Interviewer: The target is a TfoX N-terminal domain-containing protein from Actinomycetes: MAYDEVLADRITERLAPRGVTAKKMFAGLTFLWQDNAMANLYDEGLMVRVGPDRMTDALARPGAKPVIMRGTPQNGWVLLDEEILDDDVLDYWLEWAFDVTCDLPPKKPRTKGTKTK

The starting binder is a nanobody: EVQLLESGGGEVQPGGSLRLSCAASGFTFSEYAMSWYRQAPGKQREWVSTIVENGEAFYAESVKGRFTISRDNAKNTLYLQMSSLRAEDTAVYYCATDLSSRRRRSGRSKFYWGQGTLVTVKP

Modelled complex:
């Protein structure tokens, strides 16, 4: 199990009614609005999209940390430890992530590994 | 003029089944996620299930395996098939949609729900 399923359920109940879908990825669960990722849940915590223009504001908030993936900083994202995610904190960050992601252009779903080739 | 009209509620024995319906009008039904919520007496509203426009369905843990959400876009109708009903499922059930999900957010929500249909699971 690569992520906390109870936390995944808490996120789903908040986001699914807004039309957000979820996709299992390599080691986690990605939440998408019109195929743009807004949050990623891993065993290390919850990554949320805050946007590159608001990184300073986001990192100033308690418990928000930079996301480092394979040694590379991920601009526009913060990592939140599960231990800080009571209902109010979770609502705050998911609303931020949803608002930022809604301003992005919709993406087409990625097509991968078709057998017709 | 968004309208959501629930039906199909009633009294049922524990372990029984009911099928709820929601007739929708006033918006392009096929373009939006549709949800069921419920509210038991003295409790806060509780999310039950959502089906998104592509047909993907999501459920609260308390109803997984017992409830099935579906939609018929040709009839602008949302359904909830409930089975293995328990006393804790007694509630007014509401059909709902968030129309803001199709446009850029400006801080305003267009969340709608209907008048509800009562489901009573009797001892």
């Amino acid at each position: 199990m690569a992520y906390d399923e109870v936390l995944a359920d808490r996120i789903t109940e908040r986001l699914a009614p807004r039309g957000v879908t979820a996709k299992k990825m390599f080691a986690g669960l990605t939440f998408l609005w019109q195929d743009n990722a807004m949050a990623n849940l891993y065993d290390e915590g919850l990554m949320v999209r805050v946007g590159p223009d608001r990184m300073t504001d986001a990192l100033a908030r308690p418990g928000a940390k930079p996301v480092i993936m394979r040694g590379t900083p991920q601009n526009g994202w913060v990592l939140l430890d599960e231990e800080i995610l009571d209902d109010d904190v979770l609502d705050y960050w998911l609303e931020w992530a949803f608002d930022v992601t809604c301003d992005l252009p919709p993406k087409k779903p990625r097509t991968k590994g078709t057998k017709t080739k | 003029e968004v309208q959501l009209l629930e039906s199909g509620g009633g009294e049922v024995q524990p372990g029984g089944s009911l099928r709820l319906s929601c007739a929708a009008s006033g918006f392009t039904f096929s373009e939006y996620a549709m949800s069921w919520y419920r509210q038991a007496p003295g409790k806060q509203r509780e999310w039950v299930s959502t089906i998104v426009e592509n047909g993907e369905a999501f459920y609260a843990e308390s109803v997984k395996g017992r409830f099935t959400i579906s939609r018929d876009n040709a009839k602008n109708t949302l359904y909830l098939q409930m089975s293995s009903l328990r006393a804790e499922d007694t509630a007014v059930y509401y059909c709902a949609t968030d129309l803001s999900s199709r446009r850029r957010r400006s801080g305003r929500s267009k969340f709608y729900w209907g008048q509800g249909t009562l489901v009573t699971v009797k001892p």

Where does it sit?

Designer: Numbering sequentially, without an antibody scheme, its framework Trp47 and CDR2 cover target residues between Thr12 and Thr21. CDR3 reaches target Arg18, Trp33 and Asp103. All structures and binding outcomes here are computed, not measured.

Interviewer: Does methionine in place of Glu56, with glutamate in place of Arg105, enhance the nanobody's binding?

Designer: No, it reduces predicted binding. Glu56 in CDR2 rests against target Thr21, and Arg105 in CDR3 grazes target Asp99. The variant has no reliable pose, so repulsion between Glu105 and that aspartate is only a guess.

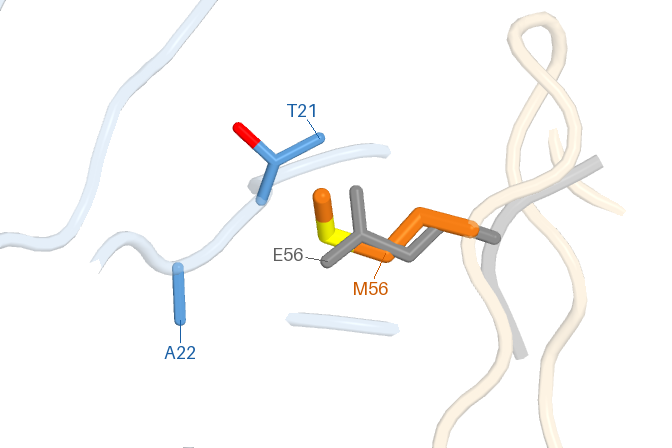
Methionine in place of Glu56 near target Thr21 and Ala22, with the old side chain gray, the new orange and target residues blue. In every panel, a dashed line is a polar contact in that particular model; only those that persist from model to model count as bonds in the text.

Interviewer: Is threonine in place of Ala57, with leucine in place of Phe111, likely to gain or lose affinity?

Designer: Likely to gain a great deal. Neither position, in CDR2 and CDR3 respectively, steadily touches the target before or after, and binder Trp47 loses contact with target Pro17, so the contacts don't explain it. Both edits enter the running best.

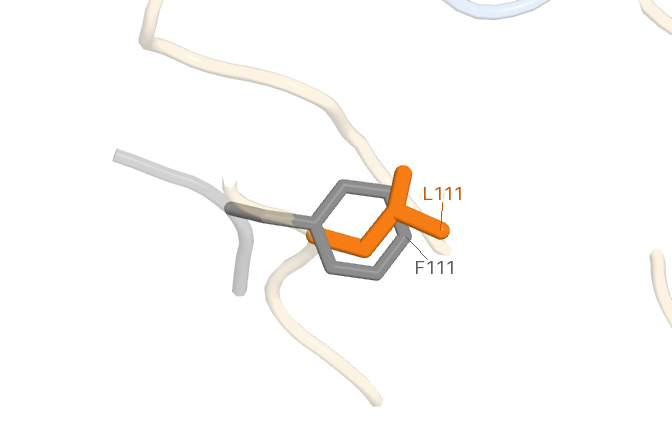
Leucine in place of Phe111, with no target residue close enough to draw.

Interviewer: Would leucine in place of Asn54 and proline in place of Phe58 hurt binding?

Designer: Yes, they're predicted to hurt. Phe58 spans target Thr12, Ala16 and Thr21, while proline keeps only Thr12, and position 54 loses its light touch on Thr21. A new hydrogen bond from binder Ser100 to target Arg18 apparently doesn't compensate.

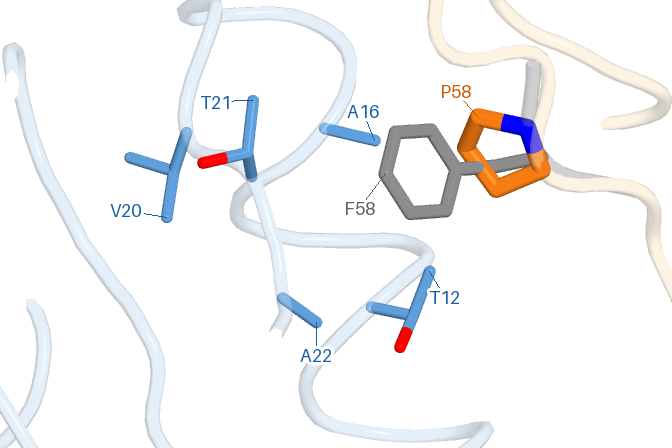
Proline in place of Phe58, near target Thr12, Ala16 and Thr21.

Interviewer: Good or bad: threonine in place of Glu31, valine in place of Ala33 and alanine in place of Thr57?

Designer: Very bad, in the prediction, with no dependable pose. In CDR1, Glu31 has no steady contact, and Ala33 skims target Ala16, Pro17 and Gly19. This step also undoes an adopted edit, but no single cause is isolated.

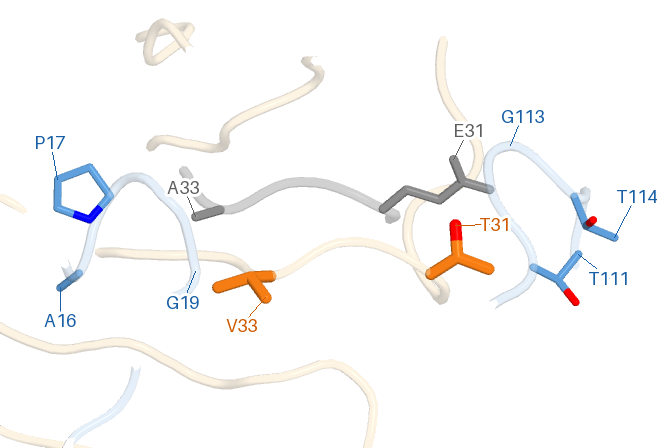
Valine in place of Ala33 and threonine in place of Glu31, with target Ala16, Pro17 and Gly19.

Interviewer: Is tyrosine in place of Thr50, with asparagine in place of Glu56, expected to enhance or reduce affinity?

Designer: Expected to reduce it sharply. Thr50 lies against target Ala16 and Glu56 against target Thr21, and the variant cannot be confidently placed. Perhaps a ring won't fit where the small threonine sits.

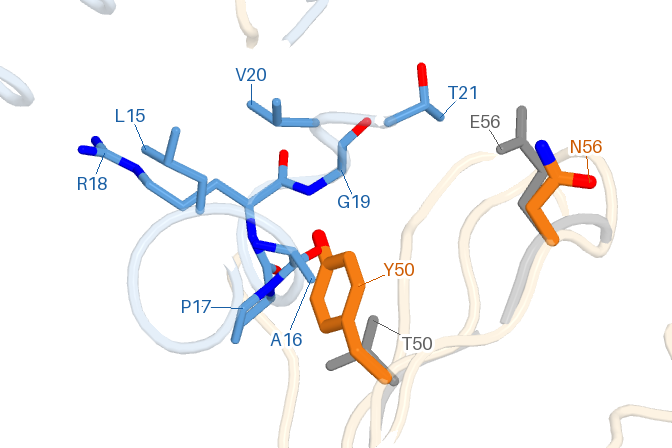
Tyrosine in place of Thr50 and asparagine in place of Glu56, overlaid on the earlier pose near target Ala16 and Thr21.

Interviewer: Does glycine in place of Arg102, with threonine in place of Ser109, enhance binding?

Designer: No, modelled binding falls. Position 102 trades a faint contact with target Trp33 for faint ones with Arg18, Glu95, Phe98 and Asp99. Binder Ser109 nestles against target Arg18, which threonine only brushes, possibly loosening CDR3.

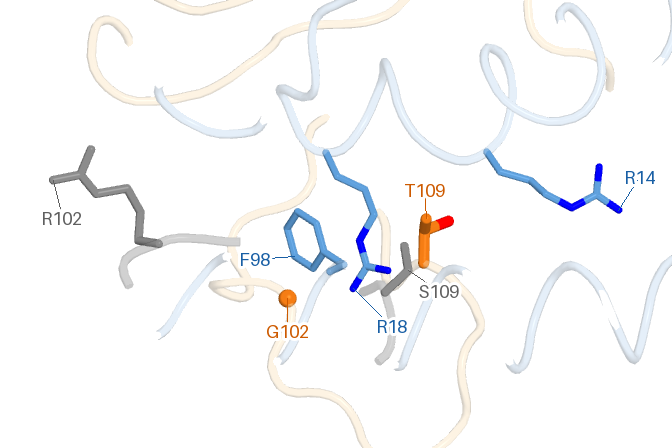
Glycine in place of Arg102 and threonine in place of Ser109 near target Arg14, Arg18 and Phe98, with the old binder overlaid on the new pose.

Interviewer: Assess asparagine in place of Ala33 with tyrosine in place of Ser100: gain or loss?

Designer: Likely a large loss of affinity, and no clear pose emerges. Ala33 sits lightly by target Pro17, and Ser100 by target Arg18. Either larger side chain might struggle to place its polar group.

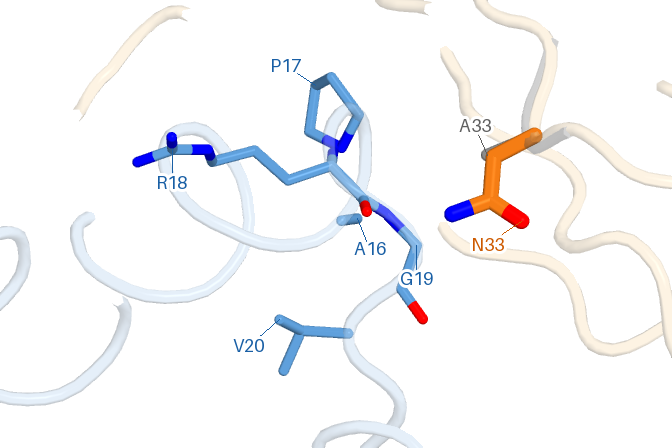
Asparagine in place of Ala33, overlaid on the earlier pose near target Ala16, Pro17 and Gly19.

Interviewer: Would lysine in place of Val52, leucine in place of Arg104 and alanine in place of Gly107 hurt?

Designer: Yes, they're predicted to hurt badly, leaving the pose uncertain. In the running best, Val52 covers target Gly19 and Thr21, Arg104 grazes target Cys102, and Gly107's backbone hydrogen-bonds to target Arg18 and Asp99. Burying lysine's charge could be costly.

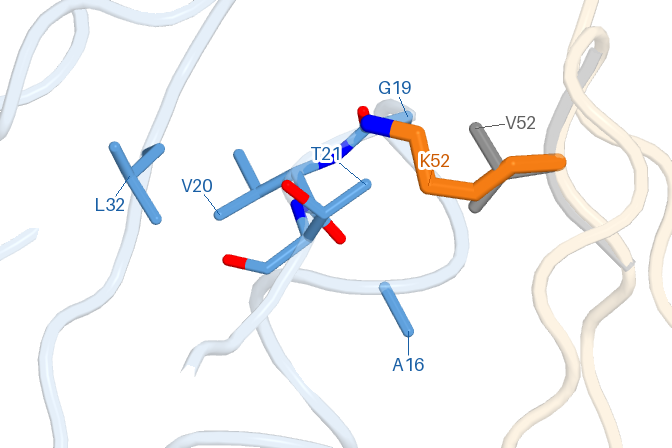
Lysine in place of Val52, overlaid on the earlier pose near target Gly19 and Thr21.

Interviewer: Good or bad: arginine in place of Ser35, threonine in place of Ser100 and valine in place of Arg102?

Designer: Very bad, as modelled. The original residues lightly touch target Pro17, Arg18 and Trp33, respectively, and the variant has no trustworthy placement. Arginine may be too long for that CDR1 position.

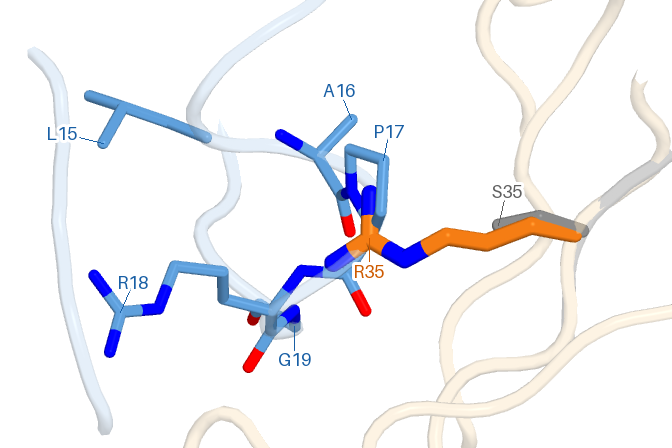
Arginine in place of Ser35, overlaid on the earlier pose near target Pro17 and Arg18.

Interviewer: Should leucine in place of Val52, with glutamate in place of Ser109, enhance or reduce affinity?

Designer: It's expected to reduce it greatly. These edits alter residues that rest on target Gly19, Thr21 and Arg18, and no convincing pose remains. Offering that arginine an opposite charge apparently isn't enough.

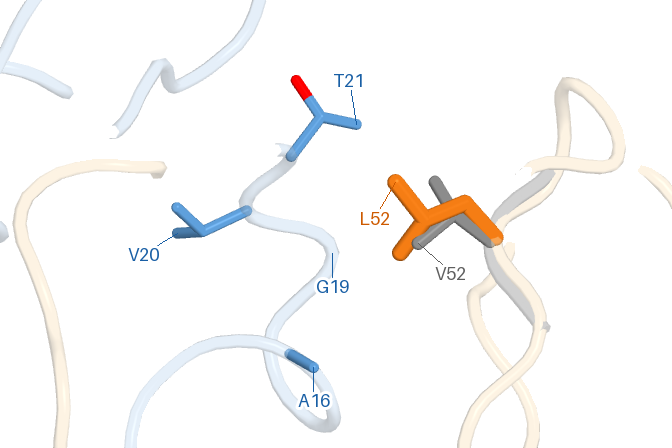
Leucine in place of Val52, overlaid on the earlier pose near target Gly19 and Thr21.

Interviewer: Does glutamate in place of Ser35, with phenylalanine in place of Ser106, enhance binding?

Designer: No, predicted binding drops steeply. The serines just reach target Pro17 and Asp99, respectively. A buried charge or a bulky ring could interfere, but without a reliable pose that remains inference.

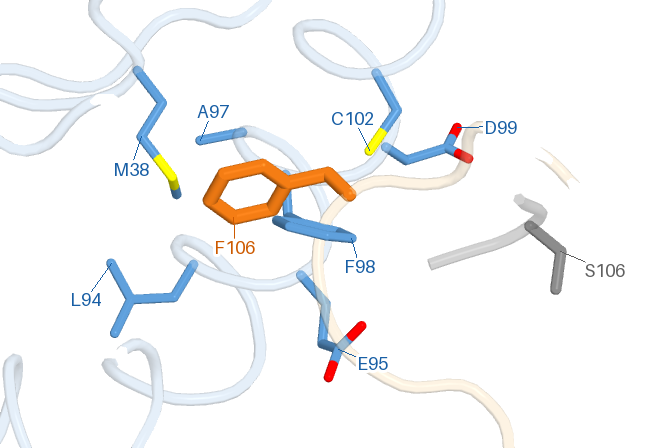
Phenylalanine in place of Ser106, overlaid on the earlier pose near target Glu95, Phe98 and Asp99.

Interviewer: Is phenylalanine in place of Thr50, with glutamate in place of Asp98, likely to gain or lose affinity?

Designer: Likely to lose heavily, with no settled pose. Asp98 forms a salt bridge with target Arg18, and glutamate keeps the charge but lengthens the reach. Another ring at position 50 again suggests crowding against target Ala16.

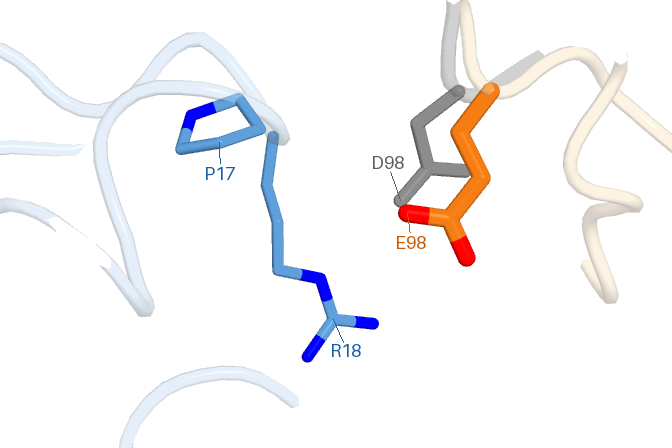
Glutamate in place of Asp98, overlaid on the earlier pose near target Pro17 and Arg18.

Interviewer: Would glutamate in place of Ala33, tyrosine in place of Ser35 and glutamine in place of Asp98 hurt?

Designer: Yes, severely, by the prediction. They add charge and bulk beside target Pro17 and remove the charge paired with target Arg18. Any of these could explain why the binder finds no clear position.

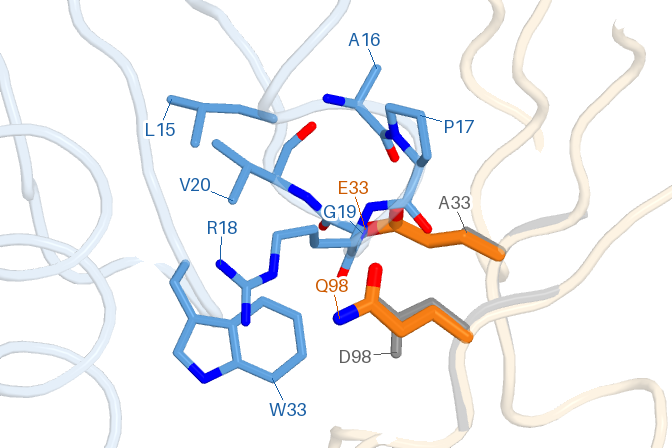
Glutamine in place of Asp98 and glutamate in place of Ala33, overlaid on the earlier pose near target Pro17 and Arg18.

Interviewer: Good or bad: tyrosine in place of Val52 and asparagine in place of Gly107?

Designer: Predicted to be very bad, with the pose unresolved. Tyrosine may overfill valine's spot against target Gly19 and Thr21, or asparagine may upset the backbone bonds to target Arg18 and Asp99.

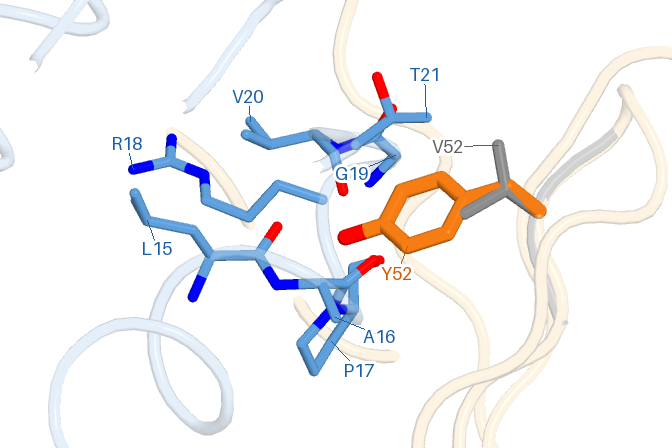
Tyrosine in place of Val52, overlaid on the earlier pose near target Gly19 and Thr21.

Interviewer: Are alanine in place of Val52, isoleucine in place of Arg103 and glutamine in place of Arg104 expected to enhance or reduce affinity?

Designer: Expected to reduce it markedly. Alanine loses target Gly19 and scarcely reaches Thr21, so it may be too small. The arginines' light contacts, with target Trp33 and Cys102, also disappear.

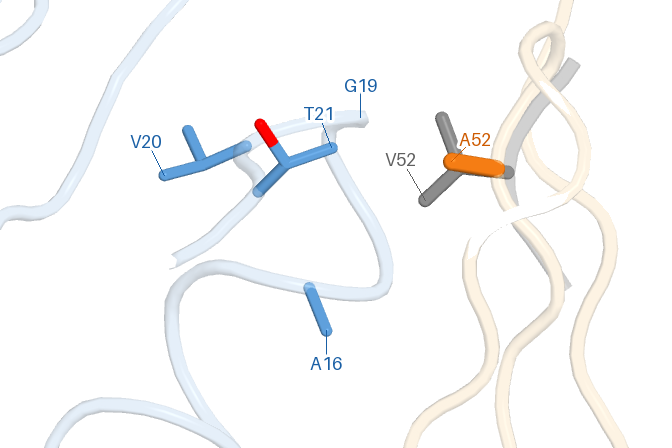
Alanine in place of Val52, near target Gly19 and Thr21.

Interviewer: Does glycine in place of both Ser101 and Arg102 enhance binding?

Designer: No, predicted binding is about unaltered, so the running best stays. Position 101 loses its hydrogen bond to target Arg18's backbone and packs more loosely, but binder Ser100 gains a bond to Arg18, perhaps compensating. Position 102 still grazes target Trp33.

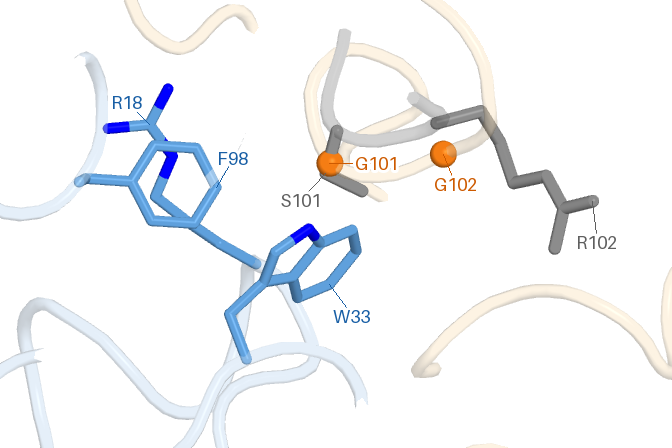
Glycine in place of Ser101 and Arg102, near target Arg18, Trp33 and Phe98.

Interviewer: Assess valine in place of Phe58, glutamine in place of Ser101 and aspartate in place of Arg108.

Designer: Likely to lose much affinity. Valine keeps only target Ala16, glutamine loses target Trp33 and the hydrogen bond to Arg18, and position 108 no longer brushes target Arg18 and Glu95. Binder Trp47 gains contact with target Ala16 and Pro17, apparently too little to compensate.

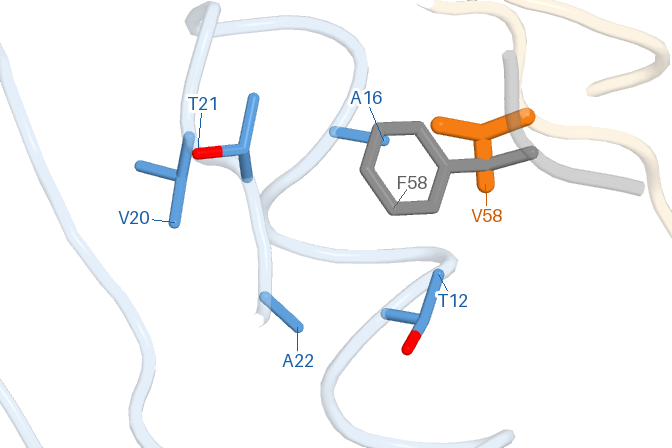
Valine in place of Phe58, near target Thr12, Ala16 and Thr21.

Interviewer: Would valine in place of Ala33, leucine in place of Phe58 and isoleucine in place of Gly107 hurt?

Designer: No, they're predicted to help, and all are kept. Val33 settles against target Pro17 and Gly19, while Leu58 retains target Thr12, Ala16 and Thr21. Ile107 gives up glycine's backbone bonds for one to target Glu95 and lies against target Leu15, Leu94, Glu95 and Phe98. Binder Trp47 adds target Thr12, Ala16 and Pro17. Burying more nonpolar surface plausibly explains the gain, though no edit is isolated.

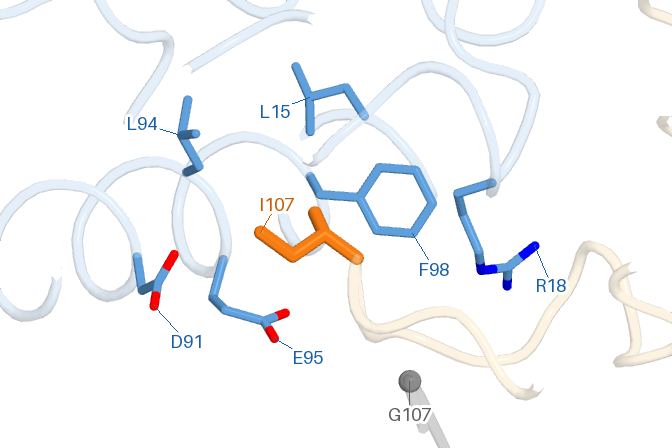
Isoleucine in place of Gly107 near target Leu15, Leu94, Glu95 and Phe98, with the old binder overlaid on the new pose.

Interviewer: Which design is best overall?

Designer: The one carrying Val33, Thr57, Leu58, Ile107 and Leu111, predicted to bind far better than the start: EVQLLESGGGEVQPGGSLRLSCAASGFTFSEYVMSWYRQAPGKQREWVSTIVENGETLYAESVKGRFTISRDNAKNTLYLQMSSLRAEDTAVYYCATDLSSRRRRSIRSKLYWGQGTLVTVKP

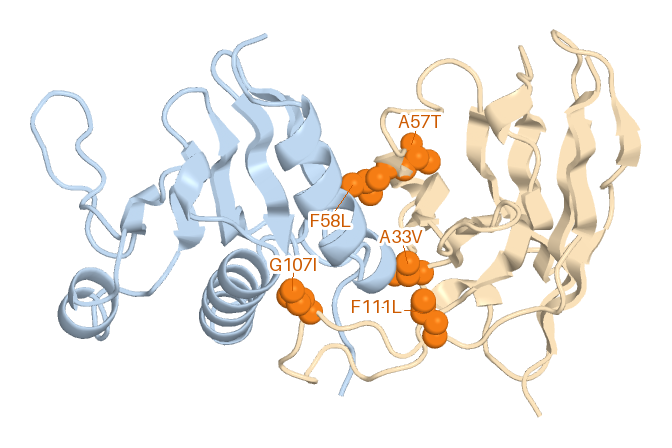
The final complex, target pale blue and binder pale orange, with side chains that differ from the start as orange spheres.

Interviewer: What does this target want from a binder?

Designer: The predictions favor closely fitted, largely nonpolar cover over the target's stretch from Thr12 to Thr21: compact Val33, Thr50 and Val52, aromatic Tyr37 and Trp47, and leucine or phenylalanine at 58. In CDR3, they favor hydrophobic Ile107 against target Leu15, Leu94 and Phe98, with polar partners for the nearby acids: Arg105 forms salt bridges with target Asp99 and Asp103, and Ser106 hydrogen-bonds to target Glu95. The loop's backbone holds target Arg18. Binder Thr57 and Leu111 are favored as a pair, for unclear reasons.

They disfavor rings at binder position 50, bulk or charge at 35, polar replacements at 33, proline or valine at 58, and replacing Val52 or Asp98. Because every step combines edits, each of those warnings is an inference.